Scientist: The target is bacterial ribosome-binding factor A, which helps the small ribosomal subunit mature. The site spans helices, a strand and neighboring loops.

Target sequence: MSIRTERVASVIKERIGEILIHDYSDPSNGFITVTDVKMTPDLKIAKVYFSVFGNEIVQSKAMKMLEGGKQHIRGMVASSVRLKFAPALQFFLDHTLEEADRINRLINKIHENDNKPSDDSE

Starting 90-residue minibinder: PHEYVLPDGEVVIQYSGKEAVGRKYLKHFKAAGAIDPEKDYDVEVRYKPESPYAVVLAVDENGEVVARMVMLPENFEILKRRAEEEARAQ

Modelled complex:
Amino acid sequence: MSIRTERVASVIKERIGEILIHDYSDPSNGFITVTDVKMTPDLKIAKVYFSVFGNEIVQSKAMKMLEGGKQHIRGMVASSVRLKFAPALQFFLDHTLEEADRINRLINKIHENDNKPSDDSE
Amino acid sequence: PHEYVLPDGEVVIQYSGKEAVGRKYLKHFKAAGAIDPEKDYDVEVRYKPESPYAVVLAVDENGEVVARMVMLPENFEILKRRAEEEARAQ
């Protein structure tokens, strides 16, 4: 990815993150975090990865809300980047933070057991 | 809110469930079905400098963690600002 595409992706990530927290933060749609944005090389598409705190029903509601607001969000992003055409948005659900936390909790559980003085638990 | 740092460098921020930030997190926990809407809870935010994420915990009156969510640390500051703005608008 070129320096220009990385810079545009970074601006879009920050801007969409602010938009979601300020304008799309209804608790019934879950807590939504933008985890990454990746631009296609031609800058025509922004792939927006997001996570949702909630069960599958809440995650589905969040996706529907983002798809329904897609053109509005695109318009607000366009004002933040100086491109001839605003990039189209594609939204993808991302479980990476939840998985990282699950793994870290397992590691912490192992370390607690390592601190116990017991030869039988080896 | 009450903030302190553990010996291992972990930052802990405790919010009463009655504070603006605490109330906002609890609304998200309630909407997710992760806590009992008829009970009272407090909130803890925890993060380490080297961690890619912060952890938000719902804590019951006995001090037990009953629910957990993760978030990017930069989004915590935005959410905090939003909750404080909402509290002033009331």

Colleague: All structures and binding effects here are computed, not measured. Each round mutates the template, meaning the best design so far, and is judged against it.

Scientist: Should I prioritize M71W when choosing which binders to make?

Colleague: No, predicted binding falls sharply. Met71, on the binder's fifth strand, rests against target Phe31. Tryptophan yields no reliable bound structure, perhaps because it is too bulky.

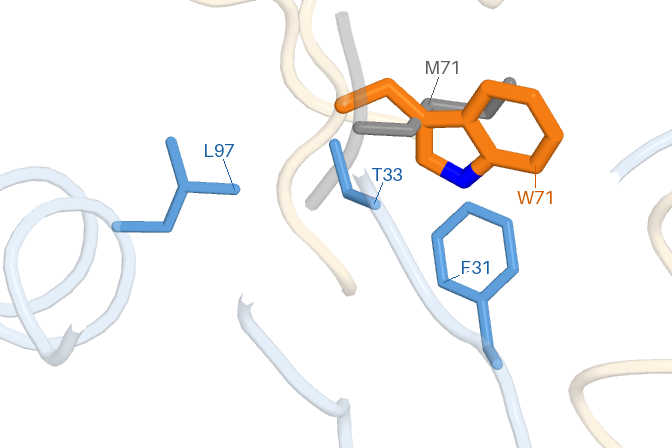
M71W near target Phe31, Thr33 and Leu97, with the old side chain gray, the new one orange and target residues blue. Dashes in these pictures mark polar contacts in a single prediction; the text follows the consensus of the predictions, so the two can differ.

Scientist: Is the effect of H28Y with V70L on affinity positive, negative, or null?

Colleague: Strongly positive, as modelled, so both enter the template. In the binder's first helix, Tyr28 keeps histidine's contacts with target Pro27 and Phe31, adds Gly30, and hydrogen-bonds to the Ser25 backbone. On the fifth strand, Leu70 trades target Leu97 and Glu98 for Ala100, keeping Asp101. This round alone cannot apportion the credit.

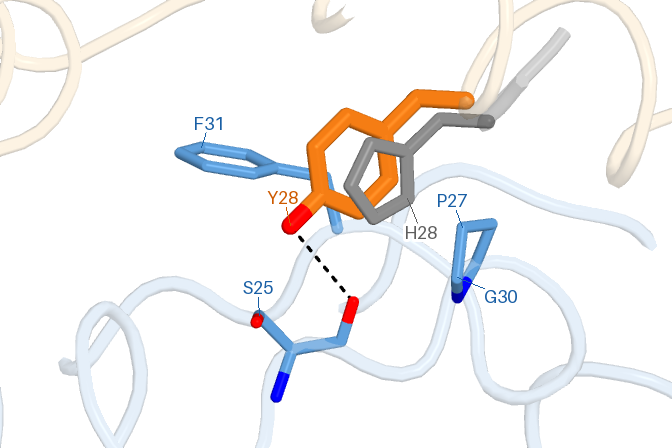
H28Y beside target Ser25, Pro27, Gly30 and Phe31.

Scientist: Is Y53F harmful or helpful?

Colleague: Neither, by prediction, so the template stands. This binder loop residue keeps touching target Ala100 and exchanges Leu97 for Asn104. Its hydroxyl seems dispensable.

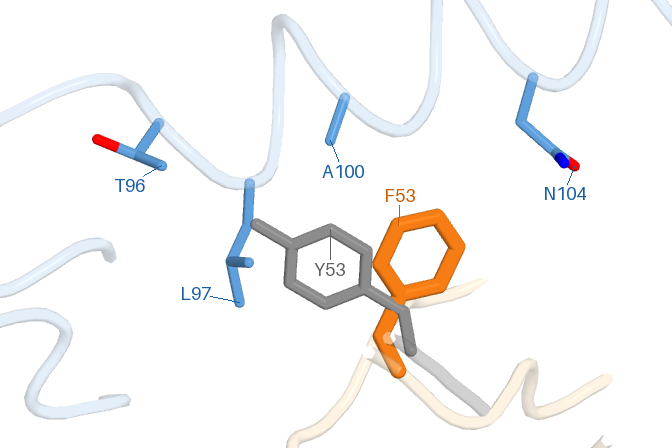
Y53F beside target Leu97, Ala100 and Asn104.

Scientist: Would L72V with L79Q count as affinity-maturing?

Colleague: No, the pair badly erodes predicted affinity. Binder loop position 72 touches target Thr33 either way. In the second helix, Leu79 lies against target Phe31, which glutamine only grazes. Losing that hydrophobic contact may be the cost, though neither mutation is isolated.

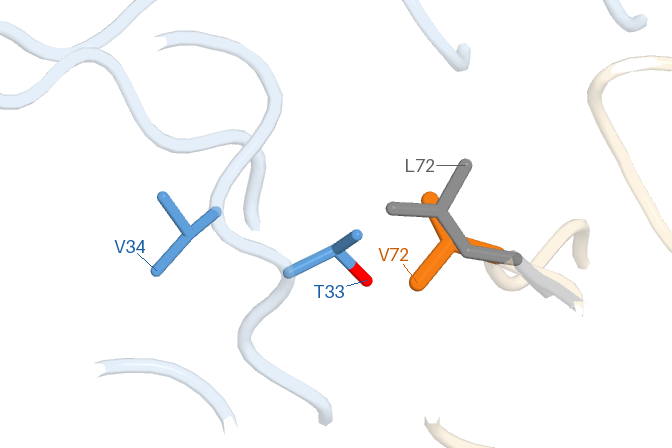
L72V beside target Thr33 and Val34.

Scientist: Which binds more tightly, the template or a variant with A32L and N75V?

Colleague: The template, by a wide computed margin. Its first-helix Ala32 meets target Phe53, and its second-helix Asn75 meets target Ile21. The variant cannot be placed with confidence, so contacts don't reveal which mutation hurts.

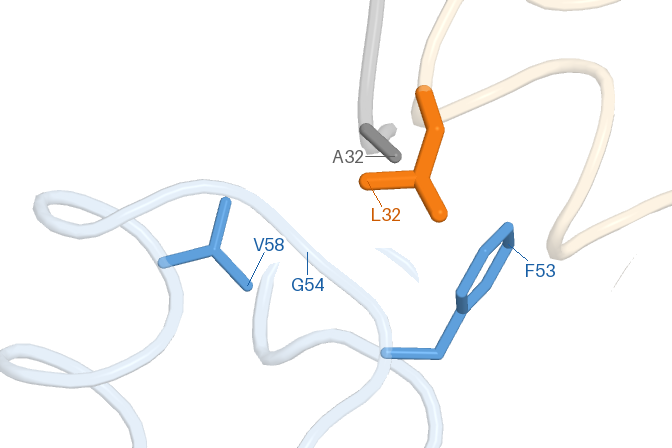
A32L beside target Phe53, Gly54 and Val58.

Scientist: Should I prioritize R68I?

Colleague: No, expected binding drops steeply. Arg68, on the binder's fifth strand, forms a salt bridge with target Asp101 and a hydrogen bond with Asn104, despite the like-charged Arg105 nearby. Isoleucine touches target Ile103 and Ile107 instead, apparently a poor exchange for those polar bonds.

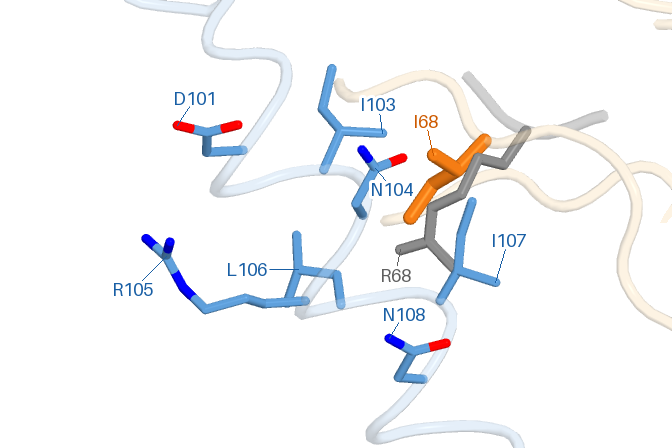
R68I beside target Asp101, Ile103, Asn104, Arg105 and Ile107.

Scientist: And is the effect of R68L positive, negative, or null?

Colleague: Strongly negative in the predictions. No dependable pose emerges, but leucine also cannot pair with target Asp101, which fits the same explanation.

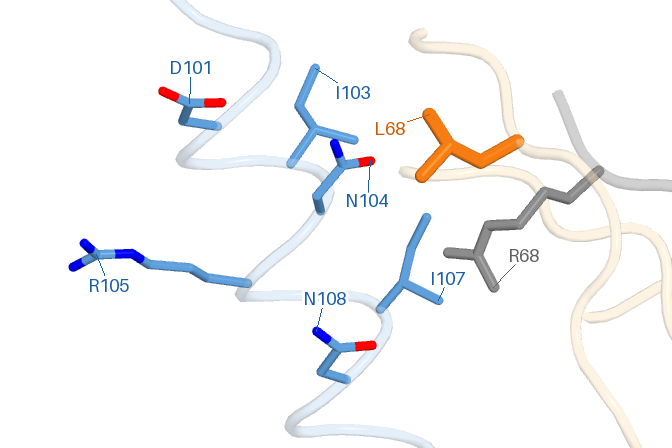
R68L beside target Asp101, Asn104 and Arg105.

Scientist: Does Y28W help or harm?

Colleague: Neither, as modelled, so tyrosine stays. Tryptophan still covers target Pro27, Gly30 and Phe31 but loses the hydrogen bond to Ser25. A broad aromatic face may matter more than that bond.

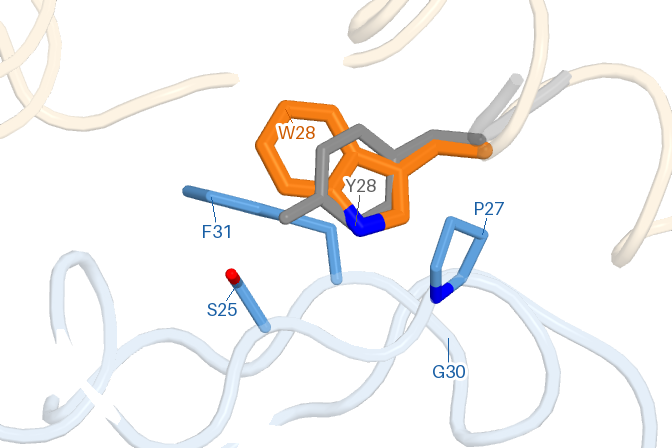
Y28W beside target Ser25, Pro27, Gly30 and Phe31.

Scientist: Would K27V mature affinity?

Colleague: No, it erodes predicted affinity. Both side chains touch target Pro27 from the binder's first helix. Contacts shift elsewhere, with binder Leu72 moving from target Thr33 to Thr35, but they don't clearly explain the loss.

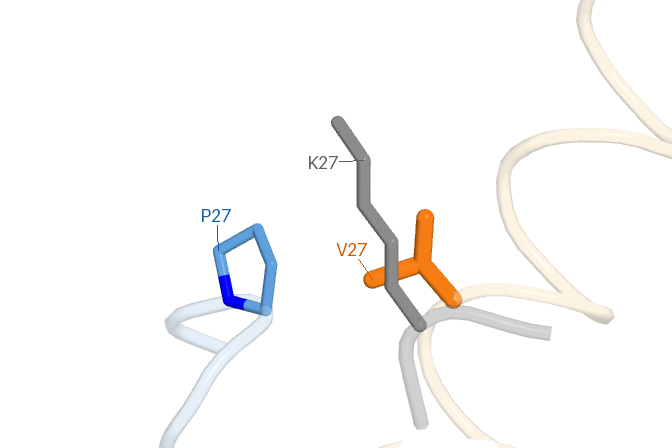
K27V beside target Pro27.

Scientist: Compare M71F with the template: which binds more tightly?

Colleague: The template is predicted to, by far. Phenylalanine touches target Phe31 as methionine does, so the contacts offer no explanation. Together with tryptophan's result, it suggests this strand position accommodates aromatic rings poorly.

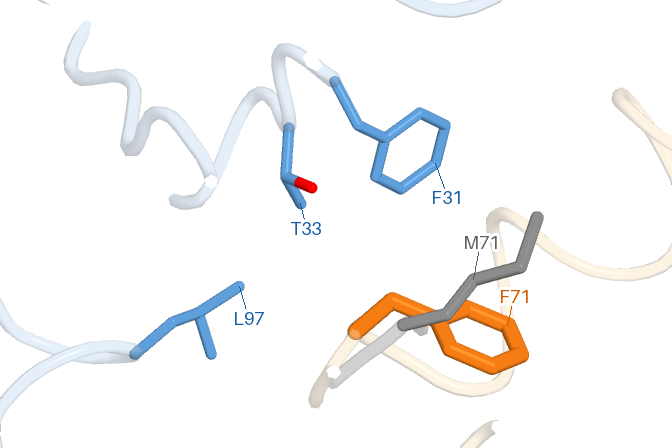
M71F beside target Phe31, Thr33 and Leu97.

Scientist: Does M71T deserve priority?

Colleague: Yes, predicted binding rises, and it joins the template. Threonine keeps the contact with target Phe31 and adds a hydrogen bond to Thr33. A small hydroxyl-bearing side chain seems to suit this polar spot on the target's strand. Binder Tyr25 also gains contact with target Phe31, and binder Ile78 with target Gly17.

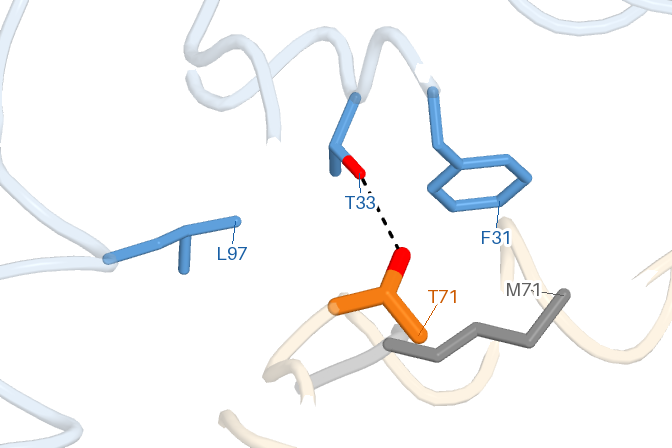
M71T beside target Phe31, Thr33 and Leu97.

Scientist: Is A31L positive, negative, or null for affinity?

Colleague: Negative, with a large computed loss. Ala31, in the binder's first helix, sits against target Pro27, whereas leucine meets Ser28. Binder Thr71 also loses its hydrogen bond, suggesting that the extra bulk nudges the binder out of position.

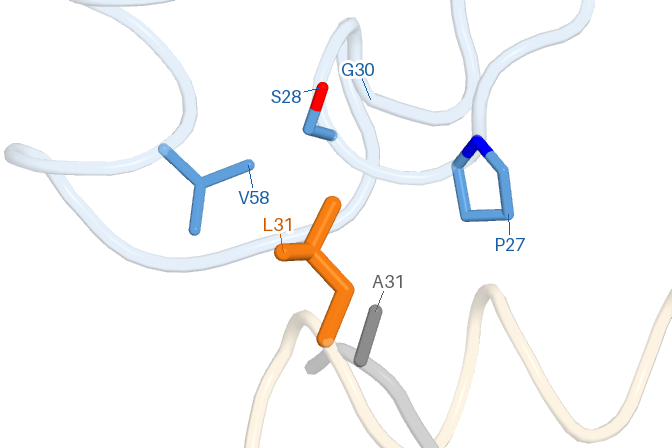
A31L beside target Pro27, Ser28 and Gly30.

Scientist: Is Y28Q harmful or helpful?

Colleague: Very harmful, the predictions say. Glutamine retains target Phe31 but gives up Pro27, Gly30 and the bond to Ser25. Binder Thr71 loses its hydrogen bond too, and a new salt bridge from binder Arg81 to target Glu14 doesn't compensate. The target's loop appears to prefer a large ring.

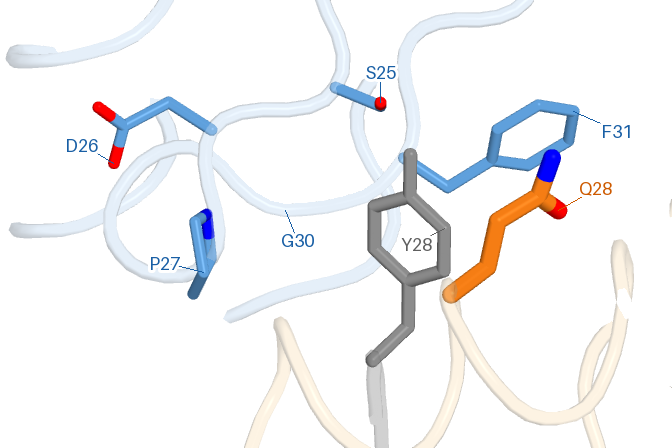
Y28Q beside target Ser25, Pro27, Gly30 and Phe31.

Scientist: Would L70V be considered affinity-maturing?

Colleague: Yes, modelled affinity improves, so valine returns to the template. It touches target Leu97 instead of Ala100 and keeps Asp101, while binder Tyr53 gains a hydrogen bond to target Asn104. Valine's preference for strands may help. This also suggests that H28Y drives the earlier paired gain.

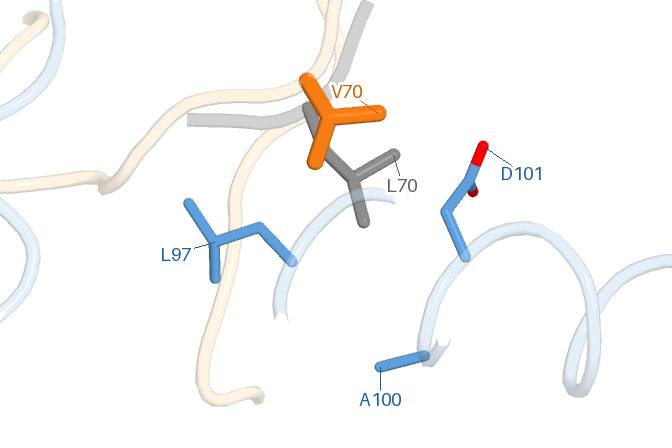
L70V beside target Leu97, Ala100 and Asp101.

Scientist: Which binds more tightly, the template or a variant with N75H and I78H?

Colleague: Neither; they look equivalent in the predictions, and the template stays. In the binder's second helix, His75 keeps target Phe31 and Thr33, adds Gly17 and Val34, and hydrogen-bonds to the Val34 backbone. Binder His78 meets target Gly17, Glu18 and Ile21, as isoleucine does. Binder Tyr53 loses its hydrogen bond, so gains and losses may cancel.

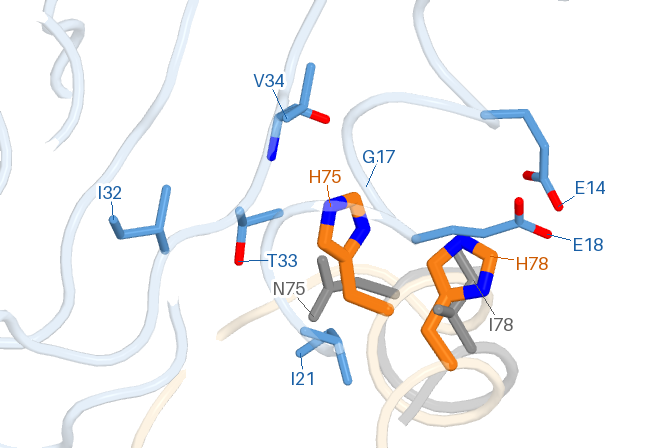
N75H and I78H beside target Gly17, Glu18, Ile21, Thr33 and Val34.

Scientist: Should I prioritize N75M?

Colleague: Yes, expected binding rises, making this the template. Methionine keeps target Phe31 and Thr33 and also reaches Gly17 and Ile21. Its flexible, nonpolar chain plausibly fills the space between the target's helix and strand, outweighing the hydrogen bond that binder Tyr53 again loses.

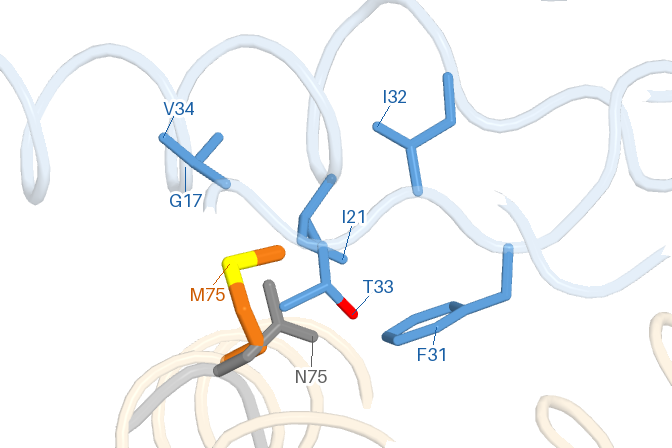
N75M beside target Gly17, Ile21, Phe31 and Thr33.

Scientist: Which design is best overall?

Colleague: That one, carrying H28Y, M71T and N75M. It has a confidently modelled interface and is predicted to bind far better than the start.

Final sequence: PHEYVLPDGEVVIQYSGKEAVGRKYLKYFKAAGAIDPEKDYDVEVRYKPESPYAVVLAVDENGEVVARMVTLPEMFEILKRRAEEEARAQ

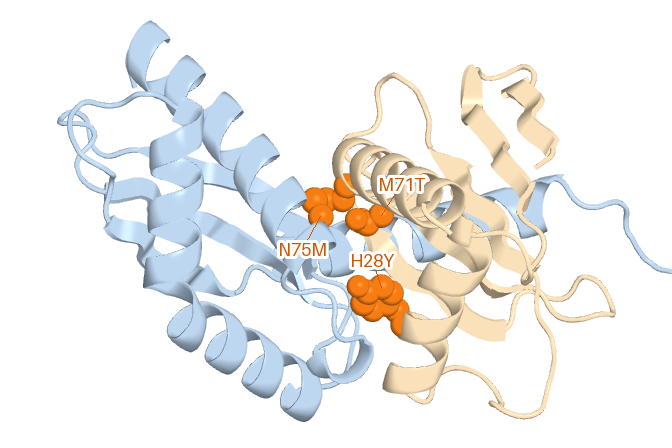
The final complex, with the target pale blue, the binder pale orange and side chains that differ from the start as orange spheres.

Scientist: So what does this target want from a binder?

Colleague: The predictions favor surrounding target Phe31 and its neighbors. On the binder, that means a large aromatic at 28 against target Pro27, threonine at 71 to bond with target Thr33, and methionine at 75 reaching target Ile21. Along the target helix bearing Leu97 and Asp101, they favor binder Val70 for packing and Arg68 for a salt bridge, with either tyrosine or phenylalanine at 53.

They also favor keeping binder Lys27 and a small Ala31, and, less certainly because the evidence comes from paired mutations, Ala32, Leu72 and Leu79. They argue against aromatic rings at 71, bulk at 31, glutamine at 28 and aliphatic replacements at 68.